The target was a DUF4296 domain-containing protein from a Flavobacteriales bacterium.

Target sequence: MVKNWILIISIFFVGCLTNKSTELVIPRDQFKEILIDIHKMELNHLDSVSILESVLANHNISYDLYKNTILFYSEEPSTMLDILYEVEDSVLD

Starting nanobody, numbered sequentially along the chain: QVQLQESGGGLVQAGGSLRLSCTASGRTLSGYAMGWFRQAPGKDREFVAAISLSGGSTDNAGSVKGRFTISRDNAKNTVYLQMNSLKPEDTAVYYCAARVGLLGLPFVPYLYWGQGTQVTVSS

Computed backbone of the complex, before any changes:
Amino acid sequence: MVKNWILIISIFFVGCLTNKSTELVIPRDQFKEILIDIHKMELNHLDSVSILESVLANHNISYDLYKNTILFYSEEPSTMLDILYEVEDSVLD
Amino acid sequence: QVQLQESGGGLVQAGGSLRLSCTASGRTLSGYAMGWFRQAPGKDREFVAAISLSGGSTDNAGSVKGRFTISRDNAKNTVYLQMNSLKPEDTAVYYCAARVGLLGLPFVPYLYWGQGTQVTVSS
């Protein structure tokens, strides 16, 4: 019954449908490249949470925009999984 | 494809210990960050622990910090969860999961999941 807390909140949020997802998120291809770069730096640097900050700075992307992009794709899990499989293909054999 | 298989679950008394194992086939785990999750009856699946690609960094949920330790042995293609000082509230199905190396980022989906192993802690 109550297995989708986000969906319940969204239903209560009647009329809060938005077309802003594309304007408030990183373009898909750039987001994929950011994830590839994070993975590669994690492989080489092992233990730095600052990897994210470094990759975002290199792409000139704010942390807030990155976080909004993650939240956007949390509502589109099949698309996010497709992106992650593409990242996997790019960084693994 | 990576296939993940958990083992080591069972019935244990409160205060006891168990070690879960997660073995992969299809690909080596050396290219993946790994996590353990659990789901108690009637509750959402929750994060338990994660380990980086190299094993040099780990993260634990607050409810298990100091009691559970995640580790990996890439030569055996296996990830472990050592569970000490077990409590009845640790009773759940435990799942091992694999993702690309994005350790430290919350809410990032895992690509592959095991079928789960039951852990039951009696008082």
């Amino acid at each position: 019954m109550v297995k989708n807390w986000i969906l319940i909140i969204s239903i209560f949020f009647v009329g809060c449908l938005t077309n802003k997802s594309t304007e408030l998120v990183i373009p898909r291809d750039q987001f994929k490249e950011i994830l590839i770069d994070i993975h590669k730096m994690e492989l080489n640097h092992l233990d730095s949470v600052s990897i994210l900050e470094s990759v975002l700075a290199n792409h000139n992307i704010s942390y807030d925009l990155y976080k909004n992009t993650i939240l956007f794709y949390s509502e589109e899990p099949s698309t996010m999984l497709d992106i992650l499989y593409e990242v996997e293909d790019s960084v693994l054999d | 494809q990576v296939q993940l298989q958990e083992s080591g679950g069972g019935l244990v008394q409160a205060g006891g210990s168990l070690r879960l194992s997660c073995t992969a086939s299809g690909r080596t785990l050396s290219g993946y960050a790994m996590g353990w999750f659990r789901q108690a009856p009637g509750k959402d699946r929750e994060f338990v622990a994660a380990i980086s690609l190299s094993g040099g960094s780990t993260d634990n949920a607050g409810s298990v910090k100091g009691r559970f330790t995640i580790s990996r042995d890439n030569a055996k293609n296996t990830v472990y969860l050592q569970m000490n000082s077990l409590k009845p509230e640790d009773t759940a199905v435990y799942y091992c999961a694999a993702r690309v190396g994005l350790l430290g980022l919350p809410f990032v989906p895992y690509l592959y999941w095991g079928q789960g192993t039951q852990v039951t802690v009696s008082s």

All structures and binding effects described here were computed, and none was measured.

Swapping in G101Y, in the binder's CDR3, left it a weaker predicted binder of the target. The backbone of G101 had formed a hydrogen bond to target H39, whereas the tyrosine variant could not be placed reliably on the target. The loop may have needed the small size or backbone freedom of glycine. The starting design remained the baseline.

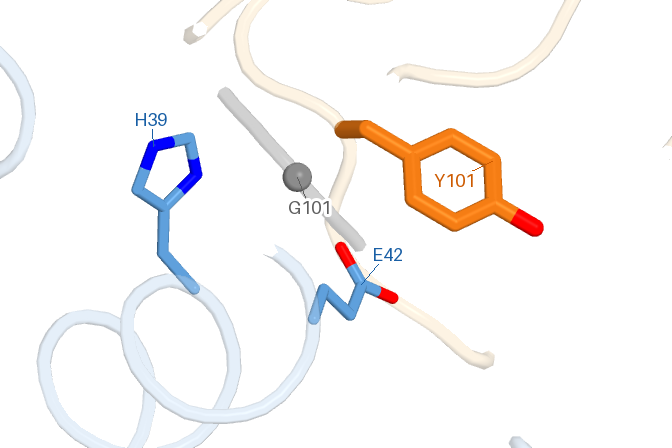
G101Y near target H39 and E42, with the old side chain in gray, the new one in orange and target residues in blue. These views use one predicted model apiece and draw its polar contacts as dashes; the text goes by what most predictions agree on, which may be fewer bonds.

Next, L102W and Y112A were examined together in CDR3, and predicted binding was diminished. Binder L102 had rested against target L35 and I38, its backbone bonded to E42, while binder Y112 had lain against target Y85 and E88 and hydrogen-bonded to the latter. No dependable complex emerged after the edits. Either the added bulk or the lost ring could have been responsible, and both edits were dropped.

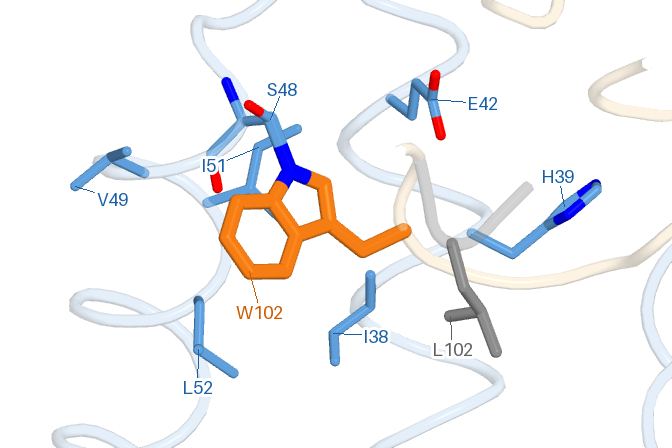
L102W among target I38, H39, E42, S48, V49, I51 and L52.

Y32R, within the binder's CDR1, disfavored modelled binding. The tyrosine had hydrogen-bonded to target E88 and lain against E88 and L92; with arginine, the binding mode was uncertain. A positive charge might seem suited to a neighboring glutamate, but the flexible side chain apparently could not replace the phenol ring. The baseline stood.

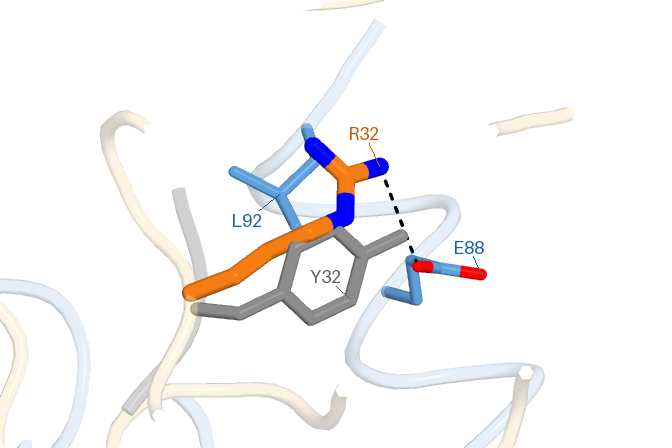
Y32R beside target E88 and L92.

Together, S54N in CDR2 and L103F in CDR3 rendered the binder more potent than the baseline in predicted binding. Binder S54 had lacked a consistent partner, whereas the longer asparagine touched target H45 and hydrogen-bonded to it. Binder F103 kept the backbone hydrogen bond that leucine had made to target E42. The new polar contact offered one explanation, but the two contributions could not be separated. Both edits entered the baseline.

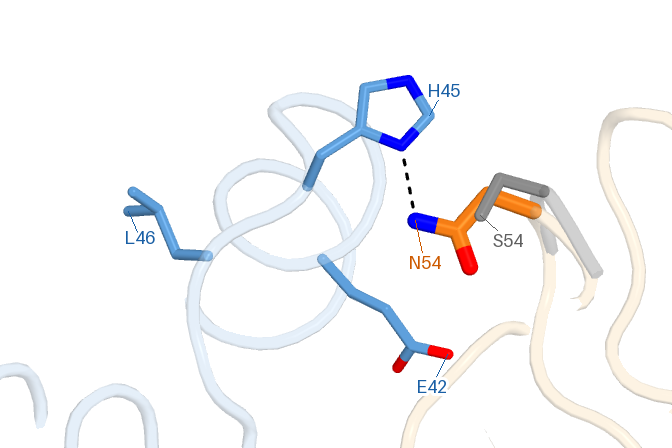
S54N near target E42, H45 and L46.

Introducing G101R and L111S into CDR3 left a far weaker predicted binder. Binder G101 had made its backbone bond to target H39, and binder L111 had nestled against target L84, Y85 and E88, with a backbone bond to Y85. The variant had no trustworthy placement. Crowding at one position and loss of nonpolar surface at the other were both plausible causes, and neither edit was kept.

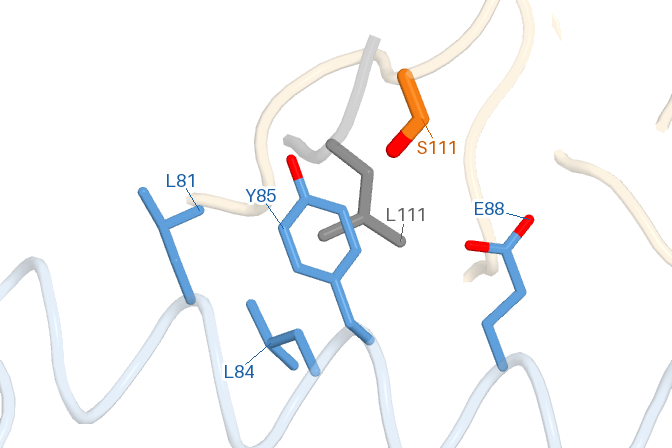
L111S beside target L81, L84, Y85 and E88.

When R27E was examined in CDR1, computed binding was greatly diminished. Binder R27 had formed a salt bridge with target E88, and after the charge reversal no arrangement of the complex was well supported. Replacing an attraction with a repulsion between carboxylates was the likely cause. Arginine stayed.

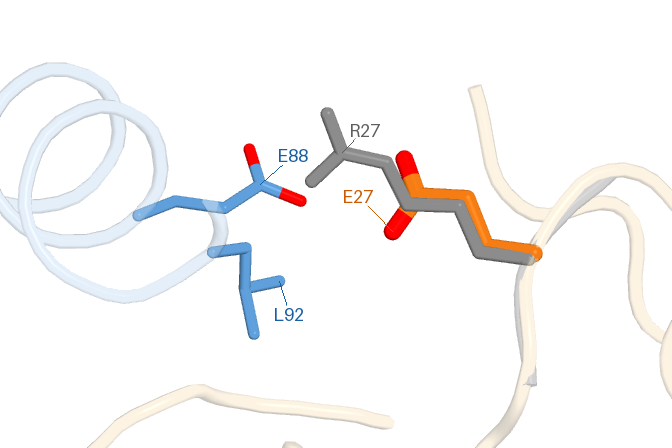
R27E near target E88 and L92, with the variant overlaid on the earlier pose.

L102Q, within CDR3, strongly favored predicted binding. The leucine's contacts with target L35 and I38 gave way to glutamine lying against target E42, with the backbone bond to E42 preserved. The binder also shifted: its R99 gained a salt bridge to target E42, its F103 settled against that same glutamate, and its V100 reached target L92. In exchange, binder Y32 lost its packing against target E88 and L92, and binder L53 left target H39. The polar side chain seemingly allowed a better fit across the interface, and this design became the baseline.

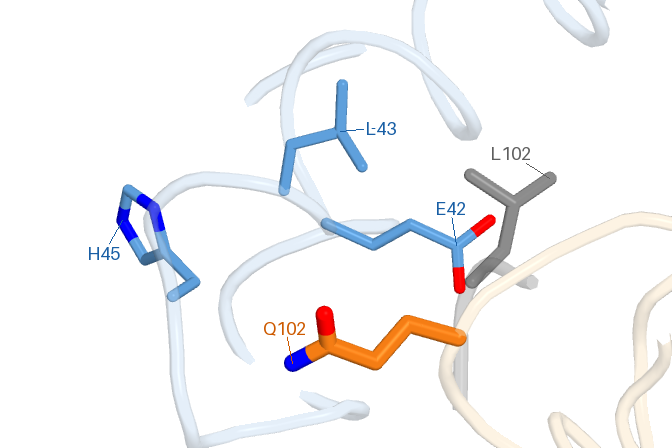
L102Q near target E42, L43 and H45, with the old binder overlaid on the new pose.

F103G, in CDR3, rendered the binder far less potent than the baseline in modelled binding. Glycine kept the backbone bond to target E42 but lost the ring's contacts with target E42, L46 and I51. Elsewhere, binder V108 lost touch with target I38, and binder F107 met target K67. Since the hydrogen bond survived, the loss suggested that the side chain itself mattered. Phenylalanine was retained.

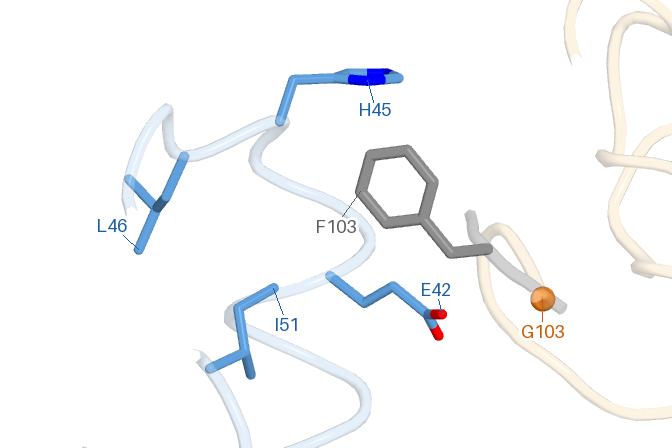
F103G beside target E42, H45, L46 and I51.

Swapping in F107L, further along CDR3, gave a stronger predicted binder. Phenylalanine had contributed only a backbone hydrogen bond to target Y66. Leucine preserved it and also fitted against target L52 and Y63, although binder P109 lost contact with target L35. The smaller, branched side chain probably matched this hydrophobic patch better than a flat ring did. The edit joined the baseline.

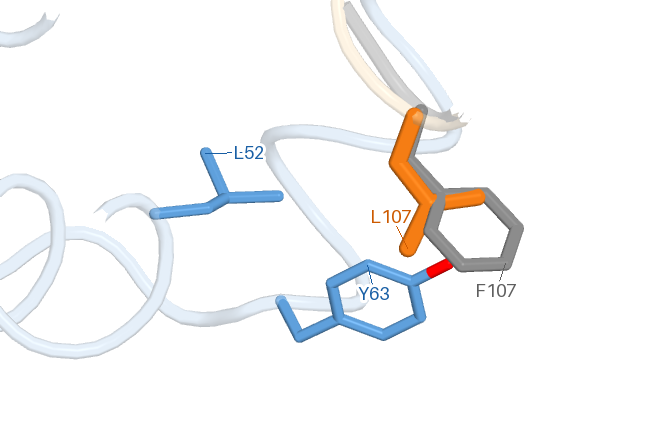
F107L beside target L52 and Y63.

The next design carried Y110F in CDR3, and predicted binding was sharply diminished. The tyrosine had only grazed target L84, and phenylalanine merely brushed target L81. Yet the binder moved, breaking the salt bridge from its R99 to target E42 and separating its Q1 and V100 from target Y85 and V91, respectively. Binder R27 and Y32 gained packing against target E88, and Y32 against target L92 as well. The local contacts did not explain why one hydroxyl mattered so much. The edit was discarded.

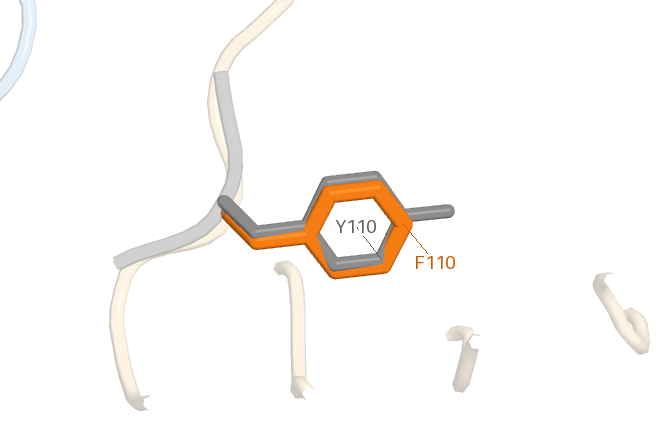
Y110F, with the old binder overlaid on the new pose and no target residue close enough to be drawn.

F103Y and P109L, combined within CDR3, strongly disfavored computed binding. In the baseline, binder F103 had made its backbone bond to target E42 and lain against E42, I51 and the loop from H45 to S48; tyrosine only skimmed E42. Binder L109 kept proline's contacts with target I70 and M80 but not L84. The pose shifted, and the same contacts of binder Q1, R99 and V100 were lost again, while binder Y32 met target L92 and binder L53 met target E42 and L43. The added hydroxyl may have fitted poorly, or losing proline may have loosened the loop. Neither edit was carried forward.

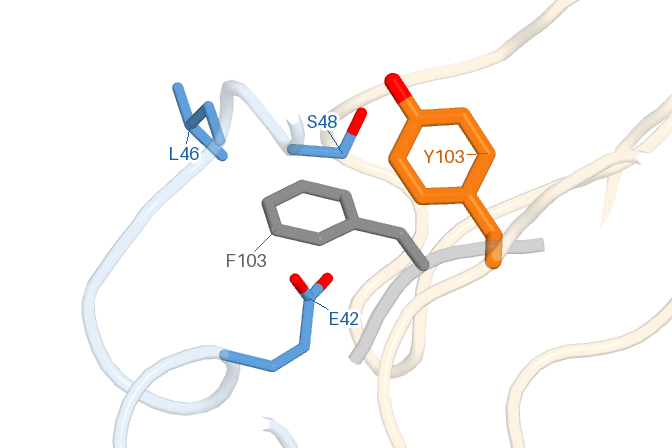
F103Y near target E42, L46 and S48, with the old binder overlaid on the new pose.

Y112F, in CDR3, made the design a less potent predicted binder than the baseline. The ring still lay against target Y85, but both the hydrogen bond and the packing with target E88 disappeared, and binder Q1 lost contact with target Y85. The hydroxyl probably tied the ring to the glutamate. Tyrosine was kept.

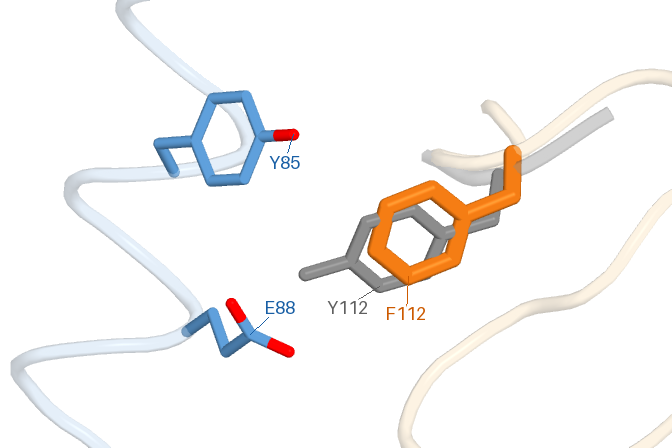
Y112F beside target Y85 and E88.

Placing Q102K and L111D in CDR3 left a much weaker predicted binder. Binder Q102 had rested against target E42, bonded to it through the backbone, and also hydrogen-bonded to the backbone of target H45. Binder L111 had covered target L84, Y85 and E88. The variant could not be positioned with confidence. Aspartate near target E88 would be expected to suffer repulsion, and lysine might not reproduce the amide's bonding, but neither effect was isolated. The baseline was unchanged.

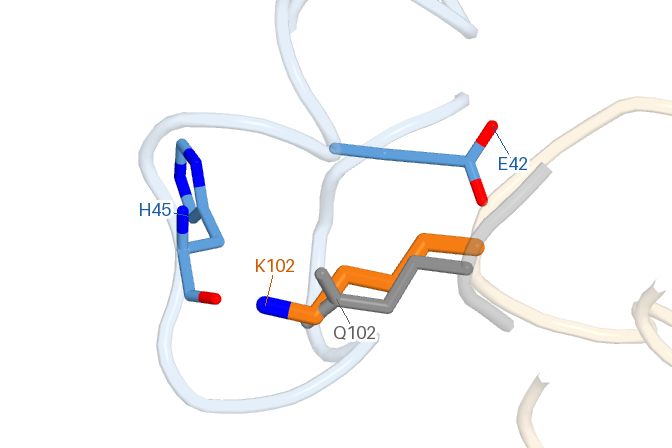
Q102K near target E42 and H45, with the variant overlaid on the earlier pose.

L111P was then examined alone, and it diminished modelled binding. Proline maintained the CDR3 contacts with target L84 and Y85 but no longer reached E88, against which binder Y32 now rested. The compact ring apparently covered this helical surface less well than leucine, and it may also have constrained the backbone. The edit was not adopted.

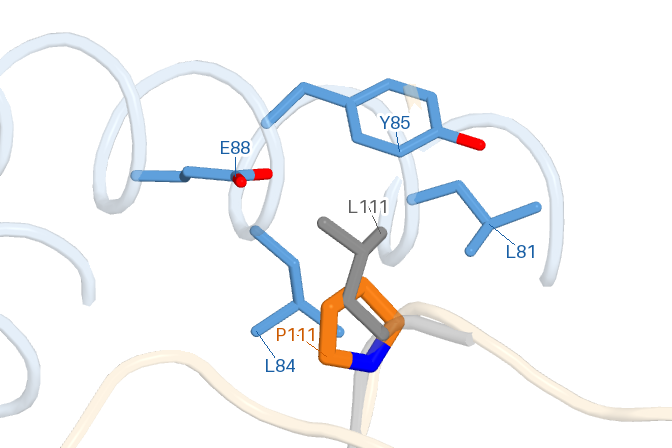
L111P beside target L81, L84, Y85 and E88.

Y32W, within CDR1, disfavored predicted binding. The tyrosine had hydrogen-bonded to target E88, with which tryptophan made only glancing contact. Together with the earlier arginine result, this suggested that the position depended on a well-placed phenolic hydroxyl, for which neither charge nor a larger ring substituted. Tyrosine remained.

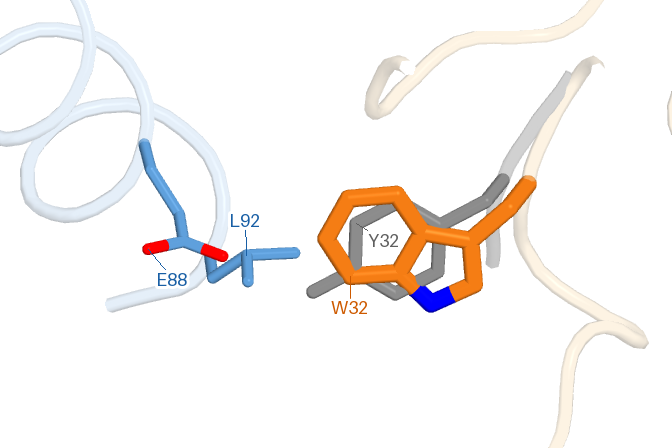
Y32W beside target E88 and L92.

L111Y, in CDR3, rendered the binder far less potent than the baseline in computed binding. Tyrosine kept leucine's contacts with target L84 and E88 but exchanged Y85 for V87, and the pose changed. The larger ring may have fitted only by displacing the binder. As proline had also fared worse, the site seemed to select for leucine's shape, and leucine was retained.

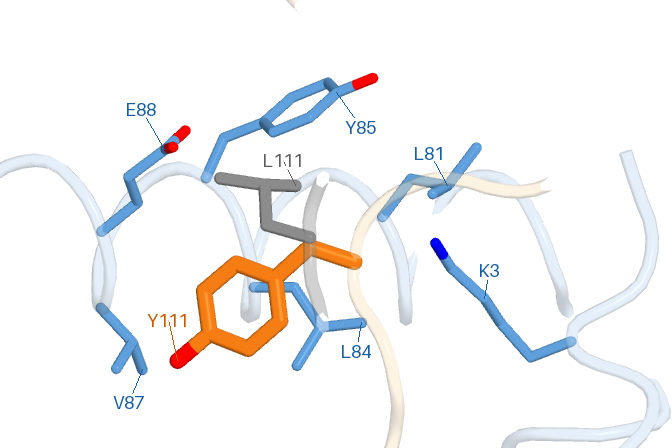
L111Y among target K3, L81, L84, Y85, V87 and E88.

The best design overall carried S54N, L102Q, L103F and F107L. It was predicted to bind far better than the starting nanobody, and its interface was modelled with confidence.

Final sequence: QVQLQESGGGLVQAGGSLRLSCTASGRTLSGYAMGWFRQAPGKDREFVAAISLNGGSTDNAGSVKGRFTISRDNAKNTVYLQMNSLKPEDTAVYYCAARVGQFGLPLVPYLYWGQGTQVTVSS

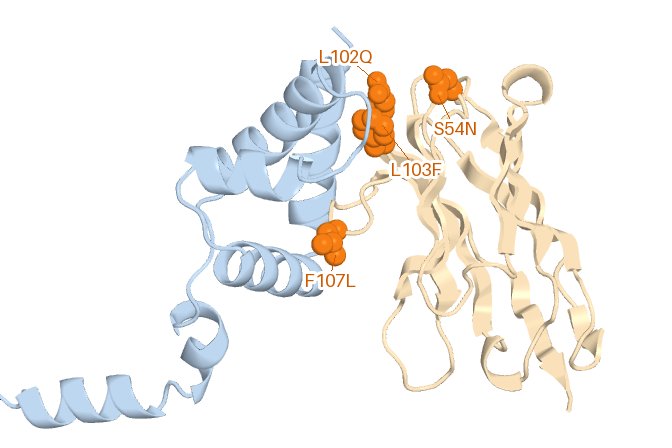
The whole final complex, with the target in pale blue, the binder in pale orange and the side chains that differ from the start as orange spheres.

The predictions favored a binder that engaged two target glutamates, E42 and E88, and fitted closely against the nonpolar surfaces near them. At target E88, they favored a positive charge at binder position 27 and hydrogen-bonding tyrosines at 32 and 112. Around target E42, they favored a neutral amide at binder position 102 and phenylalanine at 103, in a pose that let binder R99 form a salt bridge. Leucine suited binder position 107, against target L52 and Y63, and position 111, against target L84, Y85 and E88. Binder V100, V108 and P109 supplied further nonpolar contacts, though none was edited alone. The value of binder N54 stayed uncertain, since it arrived with F103 and made no steady contact in the final complex.

Among single edits to the binder, the predictions disfavored a negative charge at 27, tyrosine in place of G101, removal of the side chain at 103, arginine or tryptophan at 32, and proline or tyrosine at 111. They also disfavored removing the hydroxyl from binder Y112 or Y110, even though the latter scarcely met the target.